The target is a metal-dependent hydrolase from Actinomycetes: MTTWRVATFNIRHGQGPDSRVDLARTAREIRQLDADVIGLQEVDQGFGPRSAHEDQPARLAAMLGMRVCFGAALDLPPPLAGAPRRRYGLALLTRHTILAHTLHLLPVPPDDAPPPEPRGMLHARVRCAGGQELDVLVTHLDNASTMHRTAQVQGILRRTRDLEGPAVLMGDMNAGPTAPELAALATAGWRDTACNASRDGGDPLRPSLSQRIGAAMAWLRTRGGATHPARFPLRRIDSLWISGDIENGPPVVAPRGASDHRPVSVTLCTPPTDTPGDRSGNRADRRPQRDGLD

The starting design is a 78-residue minibinder: MLDPSQRRALERARRVGPNATPRHRREFRRELRRFAEAGEVQALMAALSPEDQRLVRRKVKRVLGDSPMARVYMEAAA

Folding the sequences together gives this model.
Amino acid sequence: MTTWRVATFNIRHGQGPDSRVDLARTAREIRQLDADVIGLQEVDQGFGPRSAHEDQPARLAAMLGMRVCFGAALDLPPPLAGAPRRRYGLALLTRHTILAHTLHLLPVPPDDAPPPEPRGMLHARVRCAGGQELDVLVTHLDNASTMHRTAQVQGILRRTRDLEGPAVLMGDMNAGPTAPELAALATAGWRDTACNASRDGGDPLRPSLSQRIGAAMAWLRTRGGATHPARFPLRRIDSLWISGDIENGPPVVAPRGASDHRPVSVTLCTPPTDTPGDRSGNRADRRPQRDGLD
Amino acid sequence: MLDPSQRRALERARRVGPNATPRHRREFRRELRRFAEAGEVQALMAALSPEDQRLVRRKVKRVLGDSPMARVYMEAAA
């Protein structure tokens, strides 16, 4: 049994609520997550003046003492010959070994122009000190169009249907848990880590005023819940989804800090890897998750 | 002096008003991406008058918002 503390965080190229870019502040918030693996969205690498042309993946890795990989969703020529290329996209930081990584650009609907911001999925395979492996998928879905997000989720599903081991998909989905495009993840066998959170039993009994106030307060506080905007979160658009034989604890939304999104973390438990031989699991064969309250 | 592709880009920007059709907006976004991928944004913006630079930046914001691609245009020329 291997425990992984995983997190997702849209860092907005290090820009905080004060509209200033401060990567040290971003690194401090990441450190407080105490995560083994963290997926980042909106990461600049030599992108431009807004982030002082810095290599943010390398800077964050150095400040945190972690290993890093980066996937450019946007990869443009430099403004002048000889300068580094302008890149922007996704990163993964981990204390573990990164065995491999690839950035997959996500599809555009056939009847539309490319979106203002191209979207990708960074796929990394990670190995902990005990030899267990985890496929980690980091994404950042379209922020404006359900049609674009639907195409992007289908691209994710095509890229991930042949994964044979435990996997976690994380990111800024720009959509809430009931959105139809995210329901396609569940249909394909991905499980929202928040699904084992306590649910209102849906009792239709006429509640007292005190019960109505309590229910409204619980709804507003939402467990495993809202991540954006960071000051007063109203929407759960950052989420983690699991596939394979994984158990998870409840998602935890970190306090307001270095971005306009709050980070989300989850503890995962993966079973021991059997002898190298065929573990022929189907994603649809997952066991129901147990709540980590035990 | 604008070359033909730069002149076309300025003309497309002029067509993107508050009531521009979705097609005009899509065509302009596609052109903006083409210039960026070719590494030609700085040359385009530097070739424009200050007035036309302001116009293009306004139209870029209208169709690209605050996206990373929009920042490439907002930061170009000087």

The site consists mostly of target loops: Phe47 to Arg50, Pro77, and a proline-rich stretch from Asp111 to Pro118. Target strands add Leu74, Leu76, Arg86 and Tyr88. The binder faces this surface with helices 2, 4 and 5. Every structure and verdict here comes from computational prediction, and none from measurement. Each mutant is made from, and compared with, the best design so far, called the working design.

## Glu75→Tyr

Binder Glu75, in helix 5, rests against target Pro49 and forms a salt bridge with target Arg86. Would Glu75→Tyr help or hurt the interaction with the target?

It is predicted to hurt badly, and the mutant cannot be placed on the target with confidence. Trading a negative charge for a bulky ring probably costs the pairing with Arg86.

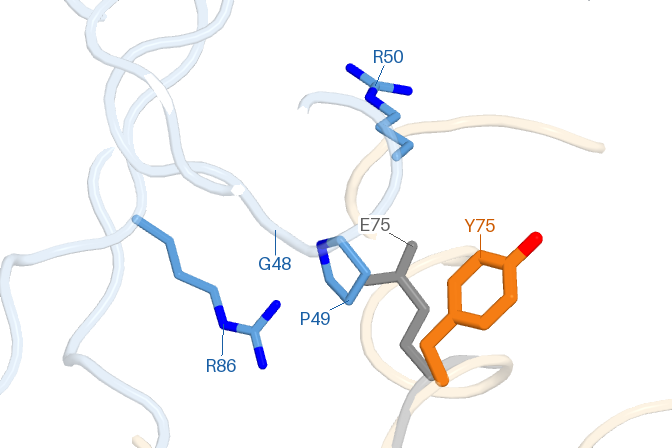
Glu75→Tyr is overlaid on the earlier pose, with the old side chain gray, the new one orange, and target Gly48, Pro49, Arg50 and Arg86 blue. In every panel, a dashed line is a polar contact in that particular model; the discussion ignores those that don't recur across predictions.

## Glu75→Val

With Glu75 still beside target Pro49 and Arg86, does binding get worse or better with Glu75→Val?

Much worse, according to the prediction, with no reliable binding arrangement. Valine is compact, so the likelier fault it shares with tyrosine is the missing charge.

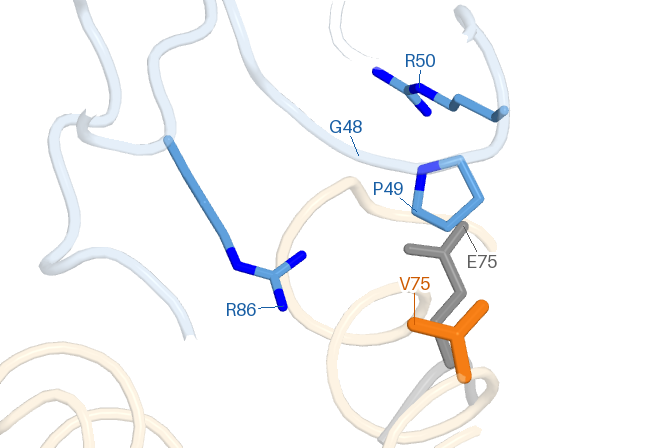
Glu75→Val is overlaid on the earlier pose beside target Pro49, Arg50 and Arg86.

## Glu75→Asp

Does Glu75→Asp, which shortens the side chain meeting target Pro49 and Arg86, weaken or strengthen the association?

It greatly strengthens the predicted association and enters the working design. Asp75 keeps both the Pro49 contact and the salt bridge, so the contacts alone do not explain the gain. A shorter acid may hold its charge in place with less flexibility to lose.

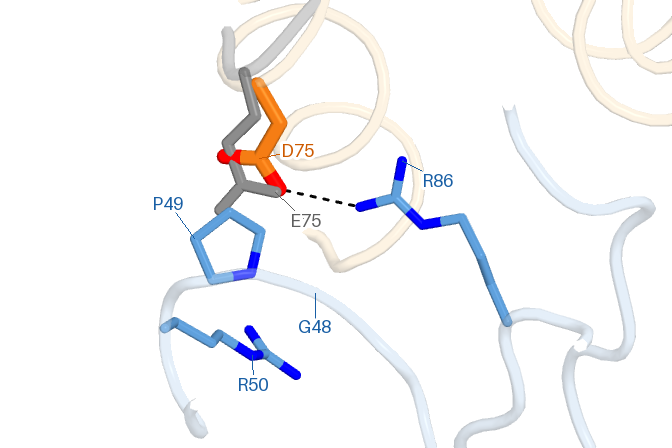
Glu75→Asp is shown with target Gly48, Pro49, Arg50 and Arg86.

## Leu64→Val

Binder Leu64, in helix 4, lies against target Pro116. Does Leu64→Val undermine what the working design already does well?

Yes, predicted binding falls, and leucine stays. Val64 still meets Pro116, as binder Arg29 now does, but binder Arg33 loses target Pro114. The shorter branch may shift how the binder sits along this loop.

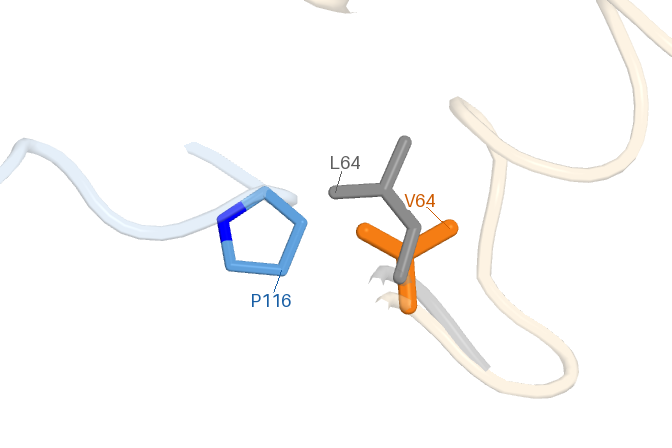
Leu64→Val is shown next to target Pro116.

## Gly39→Ile

Gly39, in a binder loop, only grazes target Pro77. Would Gly39→Ile help or hurt the interaction?

It is expected to hurt severely, and no dependable complex emerges. Glycine permits backbone angles that isoleucine resists, so the loop may need that freedom or simply lack room.

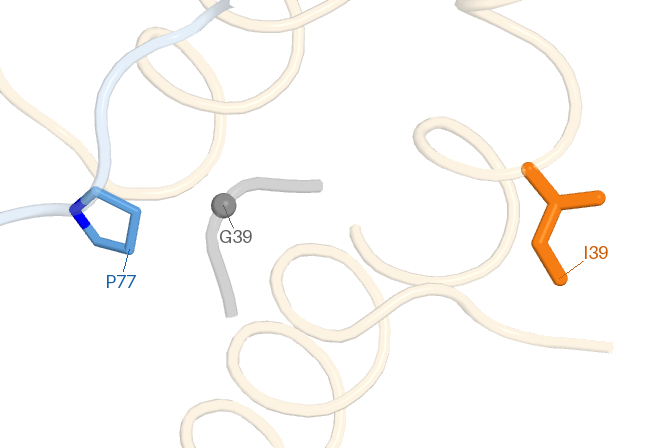
Gly39→Ile is superimposed on the earlier pose near target Pro77.

## Val72→Gln

Binder Val72, in helix 5, nestles against target Phe47 and Arg86. Can you tell whether binding gets worse or better with Val72→Gln?

Far worse, the computation suggests, and the binder's placement becomes uncertain. A longer, polar side chain probably fits poorly where valine meets the aromatic ring of Phe47.

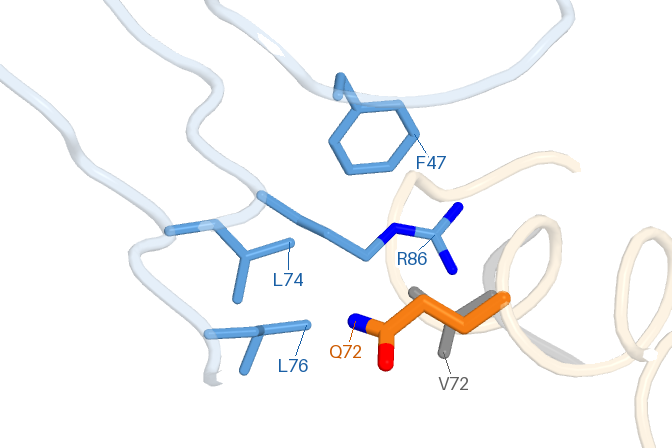
Val72→Gln is laid onto the earlier pose among target Phe47, Leu74, Leu76 and Arg86.

## Val72→Trp

Does Val72→Trp, putting a large ring system where valine touches target Phe47 and Arg86, weaken or strengthen the association?

It sharply weakens the modelled association, leaving no trustworthy arrangement. Hydrophobic character alone seems insufficient here, and tryptophan is probably too large.

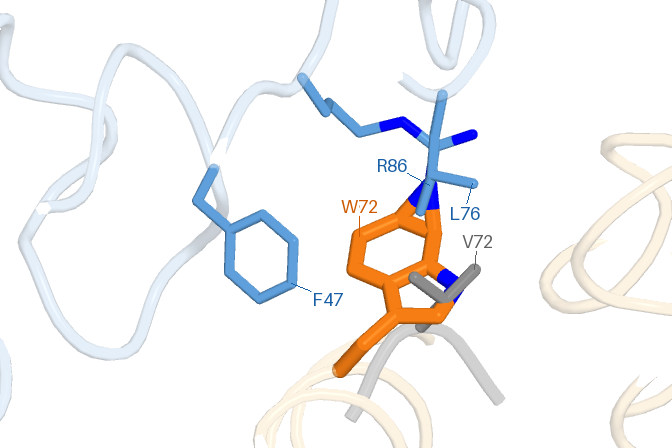
Val72→Trp is shown with target Phe47, Leu76 and Arg86.

## Met69→Trp

Binder Met69, in helix 5, lightly brushes target Leu74 and Pro116. Does Met69→Trp undermine the working design?

Yes, predicted binding drops steeply. Trp69 presses against target Leu74, Leu76 and Pro118 and hydrogen-bonds to the Pro116 backbone, while binder Arg26 gains target Asp112. However, binder Leu64 loses Pro116. The ring may displace neighboring packing, though the contacts do not readily explain so large a drop. Added contacts need not make a better design.

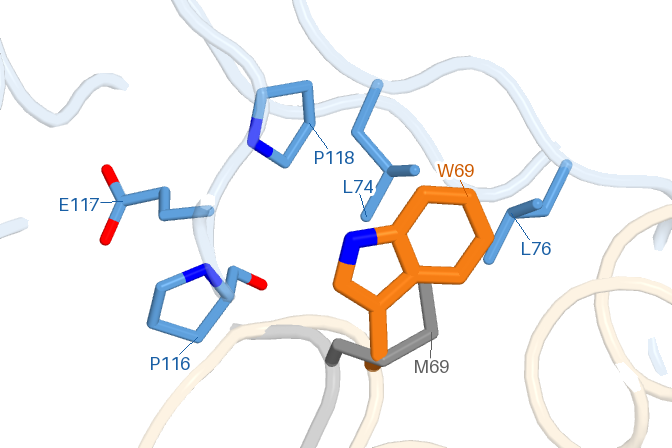
Met69→Trp is shown among target Leu74, Leu76, Pro116, Glu117 and Pro118.

## Ala38→Val

Binder Ala38, in helix 2, makes only glancing contact with target Pro77. Would Ala38→Val help or hurt the interaction?

It hurts a great deal in the prediction. Val38 is just as marginal to Pro77, so the contacts offer no explanation. Valine favors helices less than alanine does and may disturb the binder's own fold.

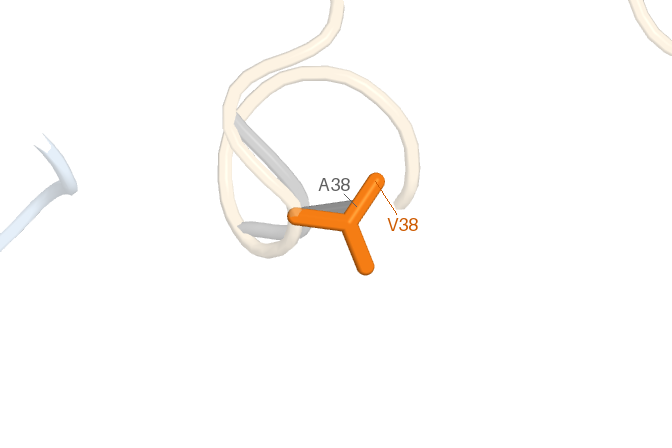
Ala38→Val is shown with no target residue close enough to draw.

## Asp75→Asn

Binder Asp75 touches target Pro49 and pairs with target Arg86. Does binding get worse or better with Asp75→Asn?

It is predicted to get far worse, with no convincing placement on the target. Asparagine has nearly the shape of aspartate but is neutral, which points strongly to charge as the important feature.

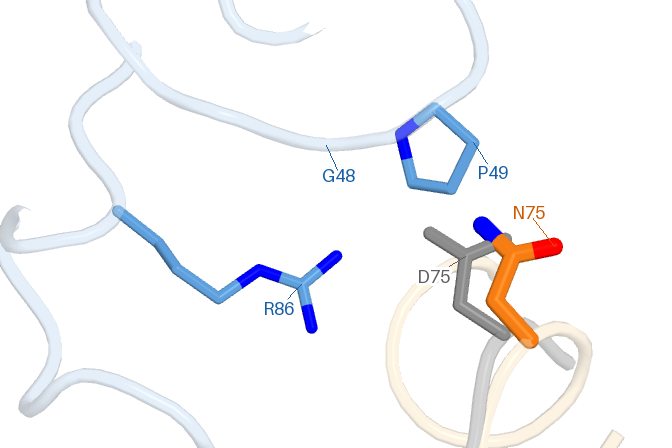
Asp75→Asn is overlaid on the earlier pose beside target Gly48, Pro49 and Arg86.

## Pro68→Arg

Binder Pro68, at the start of helix 5, sits against target Phe47, Tyr88 and Glu117. Does Pro68→Arg weaken or strengthen the association?

It weakens the computed association drastically, and the complex is no longer well defined. Proline's compact ring probably suits these aromatic neighbors, whereas a long, charged arginine may crowd them.

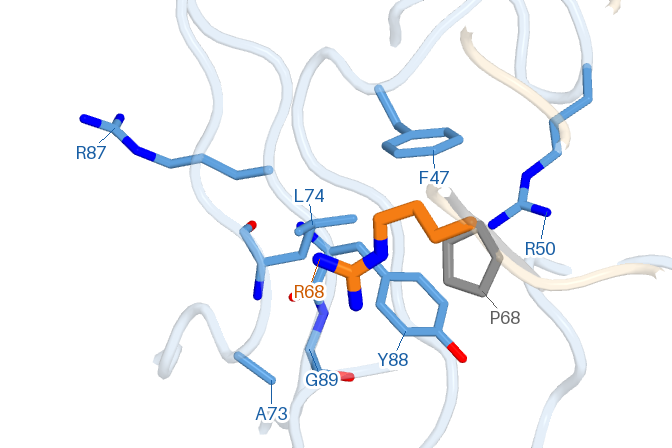
Pro68→Arg is superimposed on the earlier pose among target residues including Phe47, Arg50, Leu74 and Tyr88.

## Val72→Ala

Does Val72→Ala, trimming the side chain that meets target Phe47 and Arg86, undermine the working design?

Yes, expected binding is far poorer, and no secure fit is found. Alanine probably leaves a gap. Together with glutamine and tryptophan, it suggests that this position needs a nonpolar group of about valine's size.

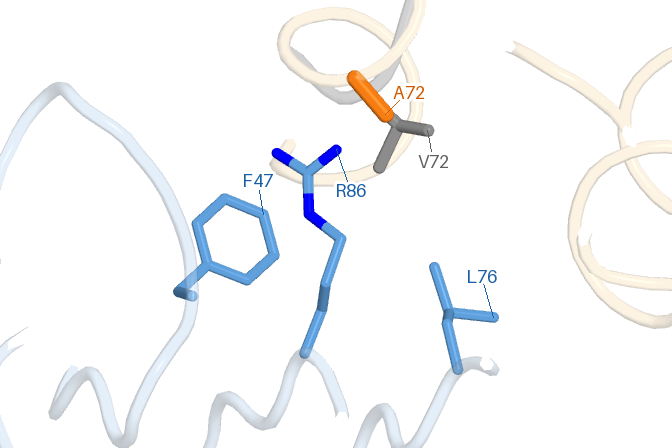
Val72→Ala is laid onto the earlier pose near target Phe47, Leu76 and Arg86.

## Asp75→Leu

Would Asp75→Leu, placing a hydrocarbon where the binder's acid meets target Pro49 and Arg86, help or hurt the interaction?

It is predicted to hurt heavily, leaving the binding geometry unresolved. Leucine could in principle lean on proline, but it cannot form a salt bridge, the likely weakness of every neutral replacement here.

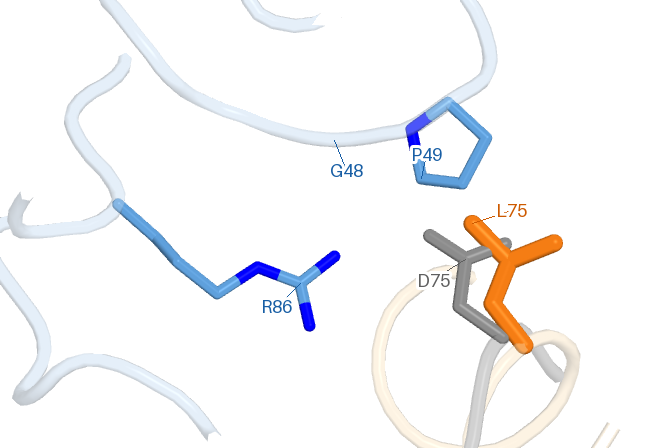
Asp75→Leu is overlaid on the earlier pose with target Gly48, Pro49 and Arg86.

## Arg71→Gln

Binder Arg71, in helix 5, lies against target Phe47 and Arg50. Can you tell whether binding gets worse or better with Arg71→Gln?

Better, by the prediction, so Gln71 joins Asp75 in the working design. It keeps the Phe47 contact and gives up Arg50. A neutral side chain plausibly relieves repulsion between the two positively charged arginines.

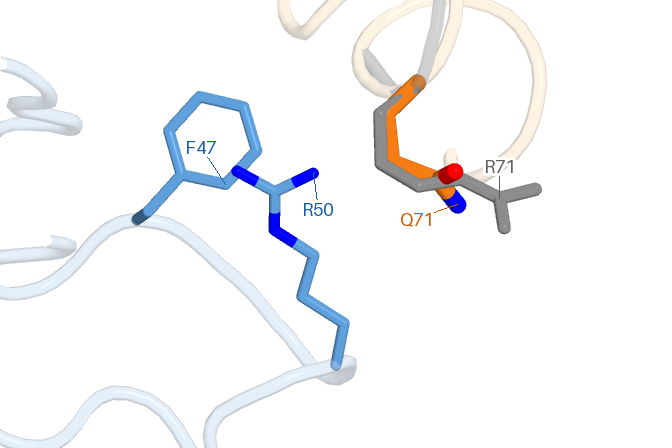
Arg71→Gln is shown beside target Phe47 and Arg50.

## Arg33→Val

Binder Arg33, in helix 2, rests on target Pro114. Does Arg33→Val weaken or strengthen the association?

It does neither appreciably in the model, and the mutation is not kept. Val33 only skims Pro114, while binder Arg30 picks up target Ala113, perhaps in compensation. The positive charge at position 33 appears dispensable.

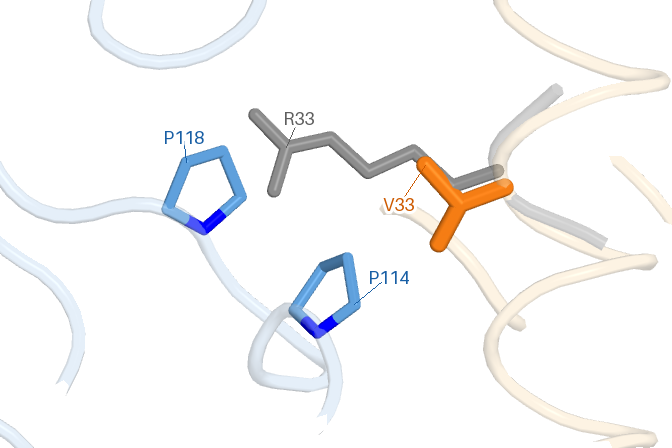
Arg33→Val is shown near target Pro114 and Pro118.

## Arg33→Phe

Does Arg33→Phe, substituting an aromatic ring for the arginine on target Pro114, undermine what the working design does well?

No, it builds on it, improving predicted binding, and is kept. Phe33 reaches both target Pro114 and Pro118. Binder Arg26 now touches target Asp112 and hydrogen-bonds to the backbone of target Asp111, and binder Arg29 forms a salt bridge with Asp112. Binder Ser67 loses its packing against target Pro116. Aromatic rings stack well on prolines, which may explain the gain along with the new polar contacts.

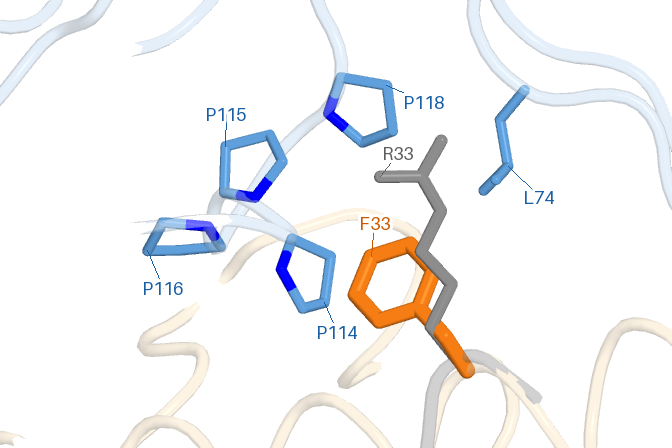
Arg33→Phe is shown among target Leu74, Pro114, Pro115, Pro116 and Pro118.

## The resulting design

The best design carries Arg33→Phe/Arg71→Gln/Glu75→Asp. Its interface is confidently modelled, and its predicted binding is far better than that of the starting design.

Its sequence is: MLDPSQRRALERARRVGPNATPRHRREFRRELFRFAEAGEVQALMAALSPEDQRLVRRKVKRVLGDSPMAQVYMDAAA

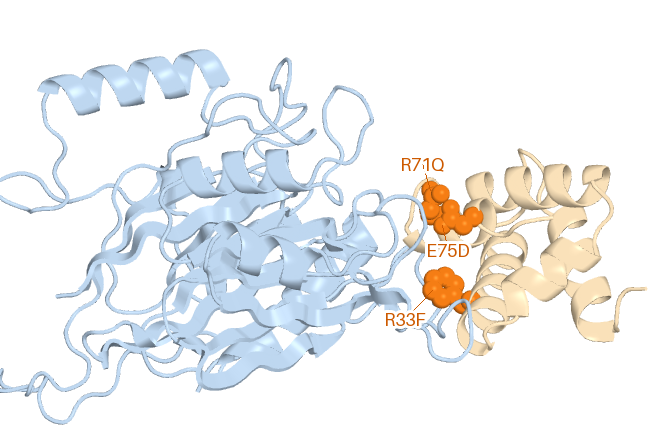
The whole complex shows the target in pale blue and the binder in pale orange, with the side chains from Arg33→Phe/Arg71→Gln/Glu75→Asp as orange spheres.

## What does this target want from a binder?

On binder helix 5, the predictions favor compact packing and a well-placed negative charge. Pro68 fits against target Phe47, Tyr88 and Glu117, and Val72 against target Phe47 and Arg86. Position 75 calls for an acid to pair with Arg86, preferably aspartate. At position 71, near target Arg50, neutral glutamine is favored over arginine.

Along the target's proline-rich loop, the predictions favor an aromatic ring at binder position 33 and leucine over valine at 64. Binder Arg26 and Arg29 engage the loop's acidic end, binder Ser67 hydrogen-bonds to the backbone of target Pro116, and binder Ala36 and Met69 cover target Leu76. Of these supporting residues, only Met69 is tested by mutation.

The changes to avoid, by these predictions, are neutral residues at binder position 75, a smaller, much larger or polar side chain at 72, arginine at 68, tryptophan at 69, and branched replacements for the small Ala38 and Gly39 at the edge of the interface.